# Varying a nanobody against HynD

The target is the HynD protein from Desulfovibrionaceae, or possibly one domain of it: MCLATPCKIVEFEDDDVARVQVGDSETFIKCVVMLLPEKPAIGEYVLVHAGFAINVVEEEEARKTIALLEEMTELTGVKPVGNTAFDLSE

The starting binder is a nanobody of 118 residues: QVQLVESGGGLVQAGGSLRLSCAASGFTSENELFAWFRRAPGKEREFVAAITSDGGDAFYTDSVKGRFTISRDHAKNTVSLQMNSLRPEDTAVYYCATVNLLTFRIYWGQGTRVTVSA

Predicted structure:
Amino acid sequence: MCLATPCKIVEFEDDDVARVQVGDSETFIKCVVMLLPEKPAIGEYVLVHAGFAINVVEEEEARKTIALLEEMTELTGVKPVGNTAFDLSE
Amino acid sequence: QVQLVESGGGLVQAGGSLRLSCAASGFTSENELFAWFRRAPGKEREFVAAITSDGGDAFYTDSVKGRFTISRDHAKNTVSLQMNSLRPEDTAVYYCATVNLLTFRIYWGQGTRVTVSA
């Protein structure tokens, strides 16, 4: 089972490539948004897998997931990154 | 440099099947996303299916789940879309695309037409 970190869209470089903030961190990455059924808006949250957005998530749900992943990082010392899932399987 | 050539489109009756193929050249097979999109007359481009370069993850738009299967042949560097149980609303020009996930360059094929008759 993989946990994807929600990322907030902060700007677009073109119609298909967004710059996103990983969770609440100071890390910004690029991802493609072309797999989504509609182009997401700046400020919306997306789940990112391997450099592409797979879902838009509601802000409240995104914030809950970010808080959970931050708590898990504090307990385990494993830091999730926005373009990879936090893999809990062994 | 990167070239994508689609094939396999055509006319088919509702309920039938087609297999689309996309031959890719001019790049490495790692760190890439291969995808199929379609554009029906009068509509915007719509995502259909995607597969990661290692073949481990595949993604589908809801309307094609269970009917379409994306697959990759590493030896031939090709990506295929098996389309079963076709419906008239699947009628579109189908485009192959690749995304380099390190540079975020996107490459598009020329498209292949699929027409599904009632």

Numbering runs sequentially along each chain and follows no antibody scheme. The target site combines strand residues Val17, Lys30, Cys31, Val32, His49, Phe52 and Ile54 with loop residues Asp16, Met34, Leu35, Ala50 and Gly51. The nanobody meets it with its three CDR loops and part of its framework.

All structures and outcomes here come from computation, and none is measured. Each trial is compared with the parent sequence, the best design up to that point.

## Leu33 to Met and Val99 to Ile

Are Leu33 to Met and Val99 to Ile together likely to reinforce the interaction? No, they are predicted to undermine it severely. Leu33 in CDR1 rests against target Leu35 and Phe52, and Val99 in CDR3 against target Val32 and Met34. The variant cannot be placed reliably on the target, and we cannot separate the two effects.

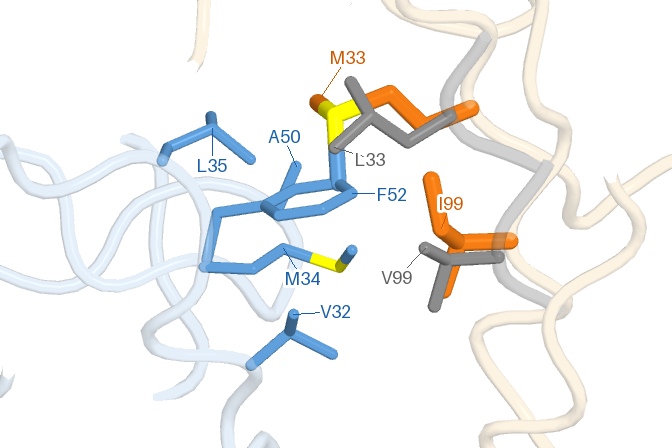
Leu33 to Met and Val99 to Ile near target Val32, Met34, Leu35 and Phe52, with old side chains gray, new ones orange and target residues blue. The close-ups each come from a single predicted structure, whose polar contacts are dashed; the text goes by what most predictions agree on, which may be fewer bonds.

## Phe104 to Asp

Is Phe104 to Asp an upgrade or a downgrade? A large predicted downgrade. This CDR3 ring covers target Val17, Lys30, Cys31 and Gly51, and with aspartate no trustworthy complex emerges. A small, charged group probably cannot replace such broad packing.

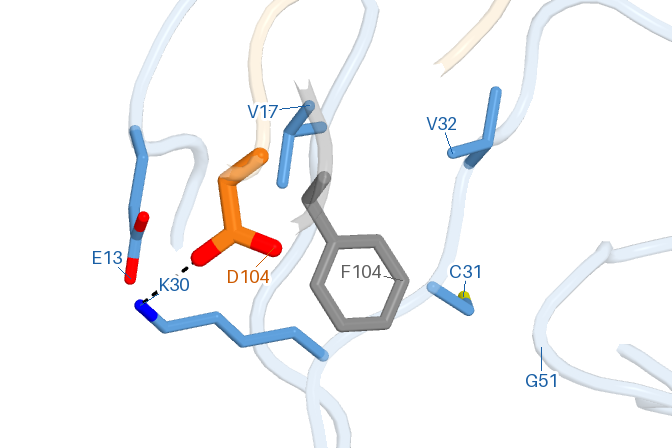
Phe104 to Asp beside target Val17, Lys30, Cys31 and Gly51.

## Asp54 to Ile

What is your best estimate: does Asp54 to Ile strengthen, weaken or preserve binding? It strengthens it, by this prediction. Neither side chain at this CDR2 position touches the target consistently, and binder Leu101 loses contact with target Phe52, so the contacts do not explain the gain. The mutation joins the parent sequence.

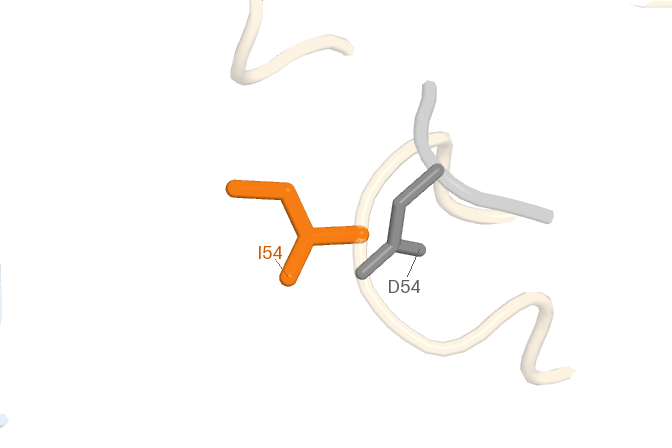
Asp54 to Ile, with no target residue close enough to draw.

## Val99 to Ser

Would you class Val99 to Ser as affinity-enhancing, affinity-reducing or neutral? Strongly affinity-reducing, as modelled. Valine lies against target Met34, whereas the serine variant has no dependable binding position. A small, polar side chain probably suits this greasy spot poorly.

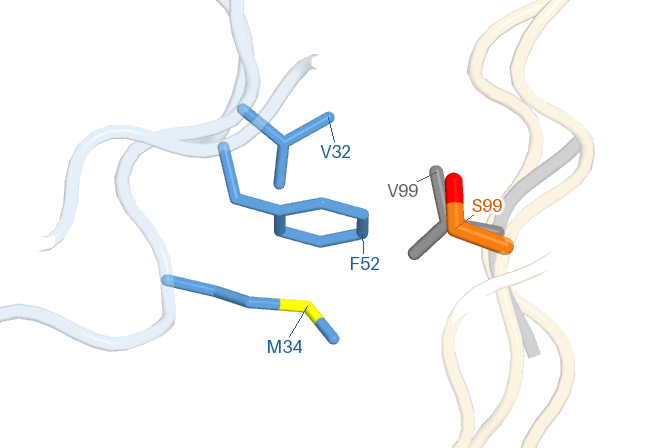
Val99 to Ser near target Val32, Met34 and Phe52.

## Phe34 to Asp

Say we put Phe34 to Asp into the binder: gain, loss or no real change? No real change is predicted. Neither residue at this CDR1 position steadily engages the target, though binder Phe59 loses contact with target His49. The parent sequence stays as it is.

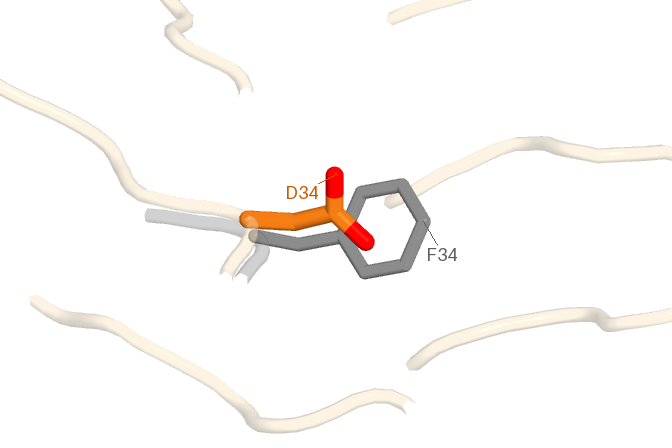
Phe34 to Asp, with no target residue in drawing range.

## Asp57 to Thr

Is Asp57 to Thr likely to reinforce the interaction? No, it is expected to undermine it badly. Asp57 in CDR2 hydrogen-bonds to target His49, and with threonine the binder's placement becomes uncertain. A hydroxyl may lack the reach or charge to stand in for the carboxylate.

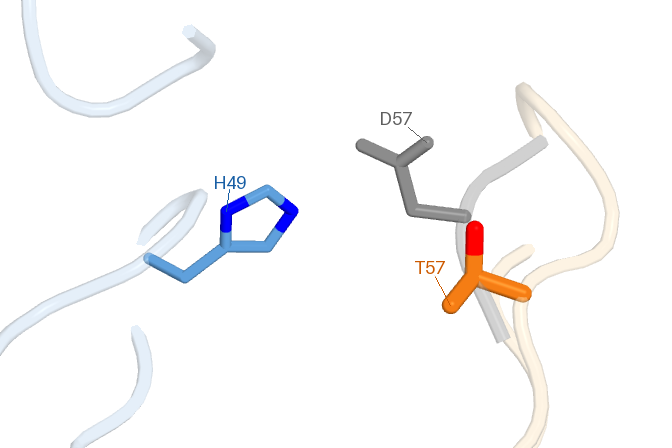
Asp57 to Thr beside target His49.

## Ala50 to Leu

Upgrade or downgrade for binder Ala50 to Leu? A steep downgrade, in the prediction. This CDR2 alanine only grazes target Leu35, and leucine yields no convincing complex. There may simply be no room for a larger side chain.

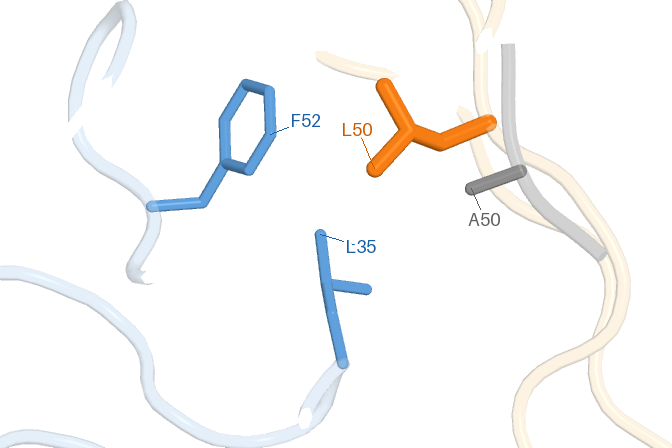
Binder Ala50 to Leu near target Leu35 and Phe52.

## Leu102 to Asp

Would you expect Leu102 to Asp to strengthen, weaken or preserve binding? The computed estimate says it strengthens it. Neither residue at this CDR3 position holds a steady target contact, so the contacts offer no explanation. The parent sequence takes on Asp102.

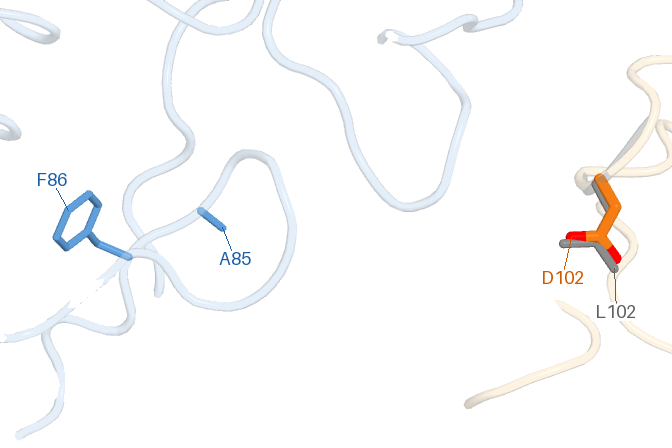
Leu102 to Asp with target Ala85 and Phe86.

## Phe34 to Asp and Asp57 to Glu

How would you classify Phe34 to Asp combined with Asp57 to Glu? Affinity-enhancing, as predicted. Binder Asp34 still makes no lasting contact, while Glu57 keeps the hydrogen bond to target His49 and also packs against it, plausibly through its extra methylene. Because Phe34 to Asp alone is neutral in an earlier parent sequence, glutamate is the likelier contributor. Both mutations carry forward.

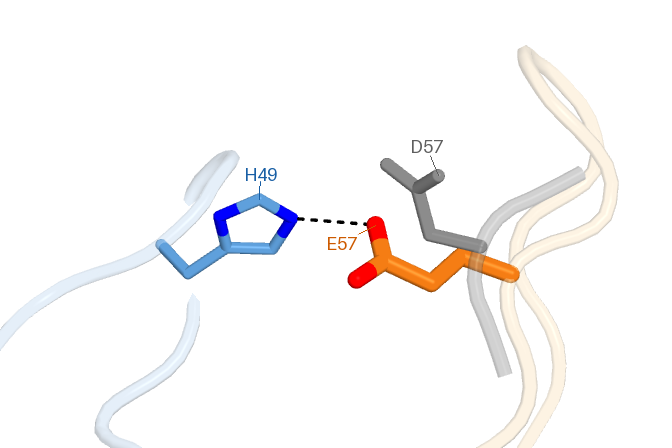
Asp57 to Glu beside target His49.

## Glu57 to His and Phe59 to Leu

Suppose we make Glu57 to His and Phe59 to Leu: gain, loss or little change? A predicted loss. His57 only brushes target His49, without the hydrogen bond. Nearby in CDR2, Leu59 keeps the contact with target Phe52 but gives up target Ile54. Either mutation could be responsible.

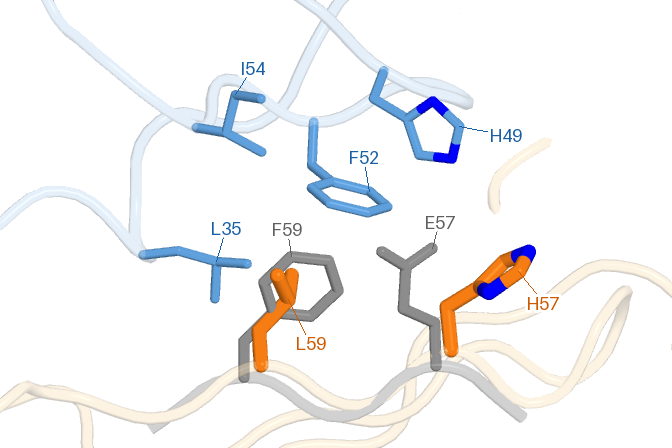
Glu57 to His and Phe59 to Leu near target His49, Phe52 and Ile54.

## Val99 to Phe

Is the interaction likely to be reinforced by Val99 to Phe? No, the model has it greatly undermined. The ring reaches target Val17 and Val32 but abandons target Met34, and binder Phe104 trades target Gly51 for Val32. The added bulk seems to disturb the surrounding fit.

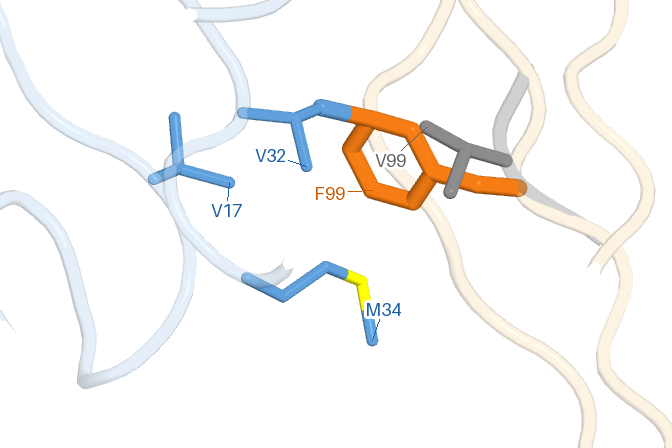
Val99 to Phe among target Val17, Val32 and Met34.

## Ile106 to Tyr

Does Ile106 to Tyr make an upgrade or a downgrade? A computed downgrade. This CDR3 position keeps target Asp16 and Met34, adds packing with target Asp14 and Val17, and hydrogen-bonds to that Asp14. However, binder Trp108 loses target Met34, which may outweigh the additions.

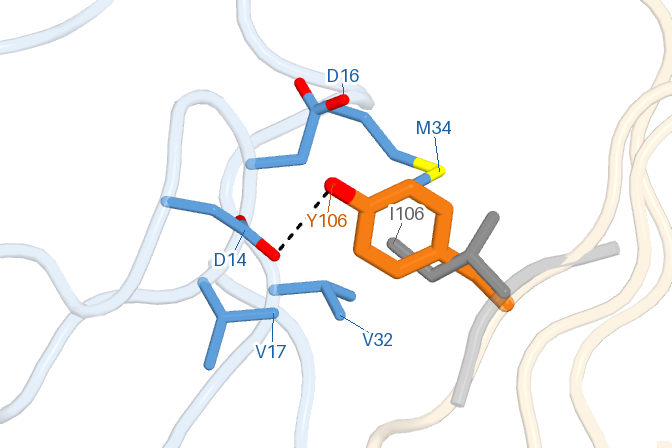
Ile106 to Tyr near target Asp14, Asp16, Val17 and Met34.

## Leu33 to Met and Phe104 to Val

What is your estimate for Leu33 to Met with Phe104 to Val: stronger, weaker or unchanged binding? Much weaker, by this prediction. Met33 keeps target Phe52 and adds Leu35, while Val104 holds target Val17 and Lys30 but loses Cys31 and Gly51. Removing the ring is a plausible cause, although methionine's share is not isolated.

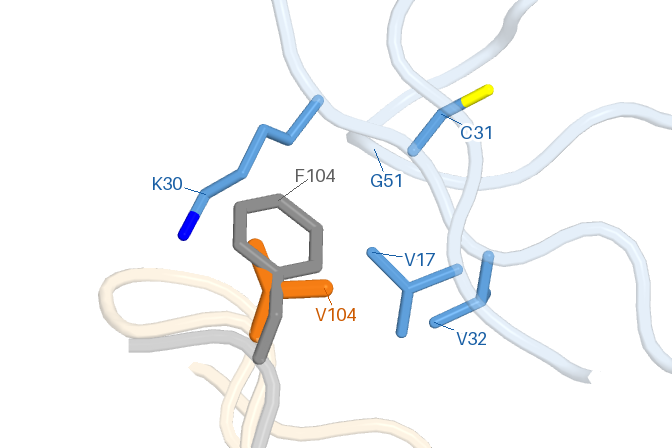
Phe104 to Val beside target Val17, Lys30, Cys31 and Gly51.

## Thr52 to Phe

Is binder Thr52 to Phe affinity-enhancing, affinity-reducing or neutral? Sharply affinity-reducing, as computed. This CDR2 threonine sits against target Phe52, and the variant finds no reliable docking arrangement. Aromatic rings can stack, but here a second one probably crowds the interface.

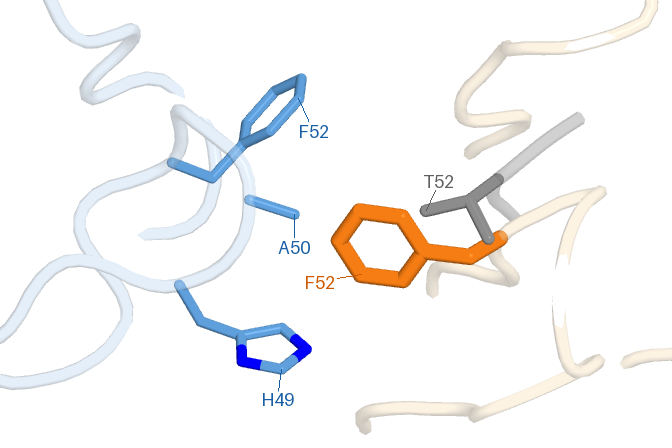
Binder Thr52 to Phe near target His49, Ala50 and Phe52.

## Leu33 to Ile

Say we introduce Leu33 to Ile: gain, loss or no real change? A modelled loss. Both isomers touch target Phe52, and binder Phe104 even gains target Val32, so the contacts leave this unexplained. Branching nearer the backbone may fit less comfortably.

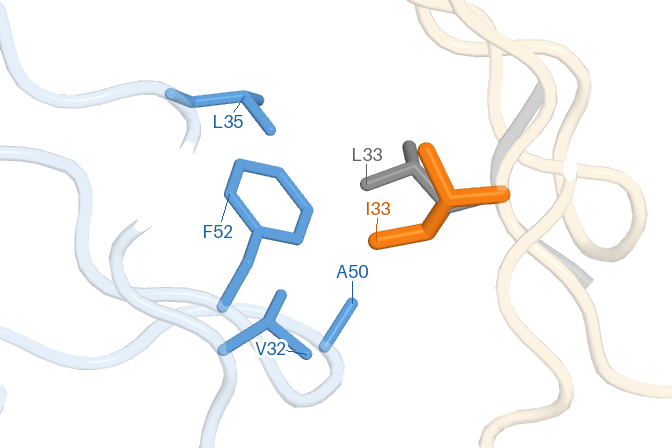
Leu33 to Ile near target Val32, Leu35, Ala50 and Phe52.

## Leu33 to Asn

Is Leu33 to Asn likely to reinforce binding? No, it is predicted to undermine it heavily. Asparagine keeps target Phe52 and hydrogen-bonds to the backbone of target Ala50. Binder Ala50, Thr52 and Val99 gain contacts, but binder Phe59 loses target Phe52, and binder Leu101 and Phe104 both lose target Gly51. The polar bond seems to come at the price of better packing.

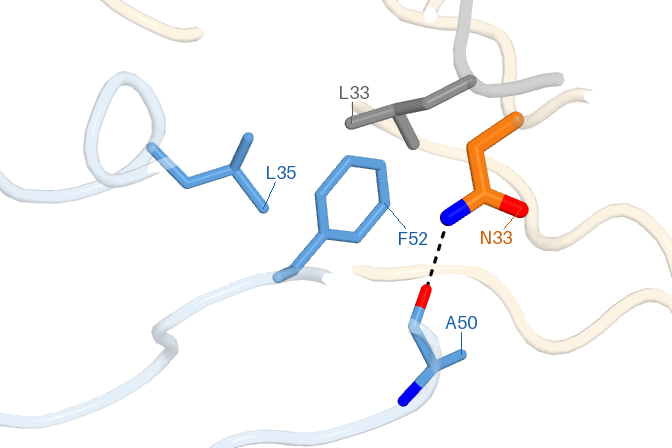
Leu33 to Asn beside target Leu35, Ala50 and Phe52.

## Leu101 to Met

Would you call Leu101 to Met an upgrade or a downgrade? A downgrade, as modelled. Both CDR3 side chains lie against target Gly51, but binder Phe104 shifts from target Gly51 to Val32. The longer, more flexible methionine may unsettle that ring.

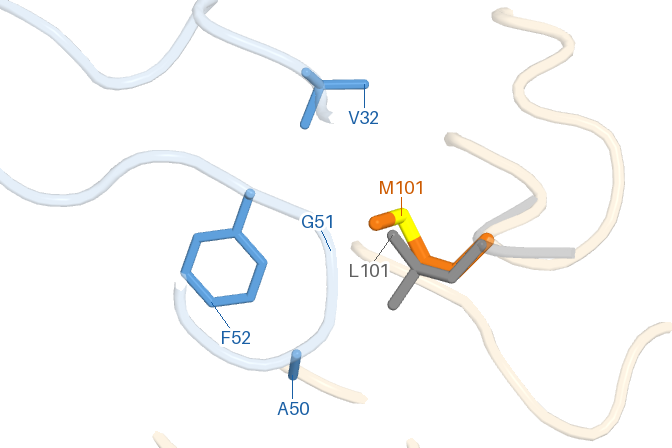
Leu101 to Met near target Val32, Ala50, Gly51 and Phe52.

## Leu101 to Thr

By your estimate, does Leu101 to Thr strengthen, weaken or preserve binding? It weakens it greatly, by this computation. Threonine loses target Gly51 and scarcely reaches target Ala50. It is probably too short to cover the backbone that glycine leaves exposed.

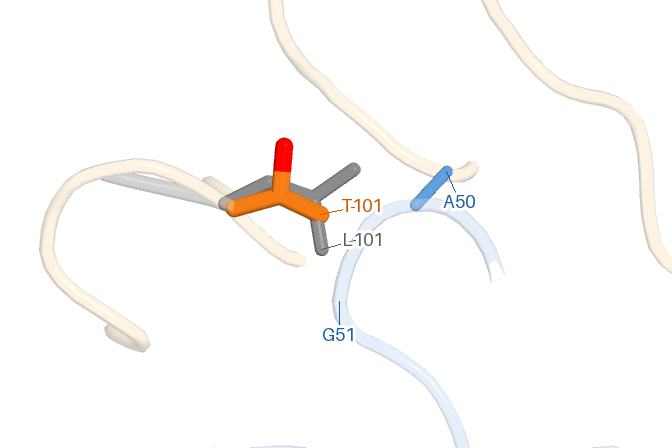
Leu101 to Thr beside target Ala50 and Gly51.

## Phe59 to Tyr and Val99 to Leu

Which class fits Phe59 to Tyr with Val99 to Leu: enhancing, reducing or neutral? Strongly affinity-reducing, in the prediction. Tyr59 keeps target Phe52 and Ile54 and hydrogen-bonds to target His49, against which binder Glu57 no longer packs. Leu99 exchanges target Met34 for Val32. That echoes the trial of Val99 to Phe, but either mutation could contribute.

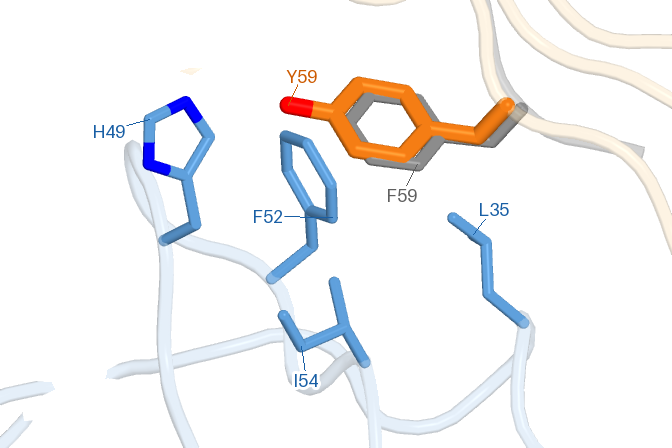
Phe59 to Tyr near target His49, Phe52 and Ile54.

## The design with Phe34 to Asp, Asp54 to Ile, Asp57 to Glu and Leu102 to Asp

The best design overall carries these four mutations, ranks far above the start and has a confidently predicted interface.

Its sequence is: QVQLVESGGGLVQAGGSLRLSCAASGFTSENELDAWFRRAPGKEREFVAAITSIGGEAFYTDSVKGRFTISRDHAKNTVSLQMNSLRPEDTAVYYCATVNLDTFRIYWGQGTRVTVSA

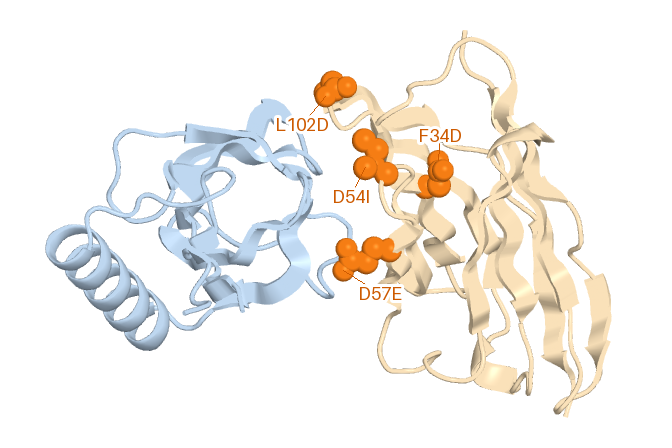
The whole final complex, with the target pale blue, the binder pale orange and side chains that differ from the start as orange spheres.

## What does HynD want from a binder?

The predictions favor closely fitted hydrophobic side chains: binder Leu33 on target Phe52, Phe59 on target Phe52 and Ile54, Val99 on target Met34, Leu101 on target Gly51, and the broad ring of Phe104 across target Val17, Lys30, Cys31 and Gly51. Binder Phe37, Ile106 and Trp108 also gather around target Met34, while binder Phe47 meets target Leu35.

Opposite target His49, they favor an acid at binder position 57, probably glutamate. Binder Arg45 forms a salt bridge with target Asp16, though no trial varies it. Binder Ile54 and Asp102 are favored for reasons the contacts do not reveal.

The predictions argue against bulky replacements at binder positions 50, 52, 99 and 106, and against small polar residues at 33, 99, 101 and 104. Even conservative swaps at 33 and 101 cost predicted affinity, and a new hydrogen bond appears to be a poor trade when existing packing is lost with it.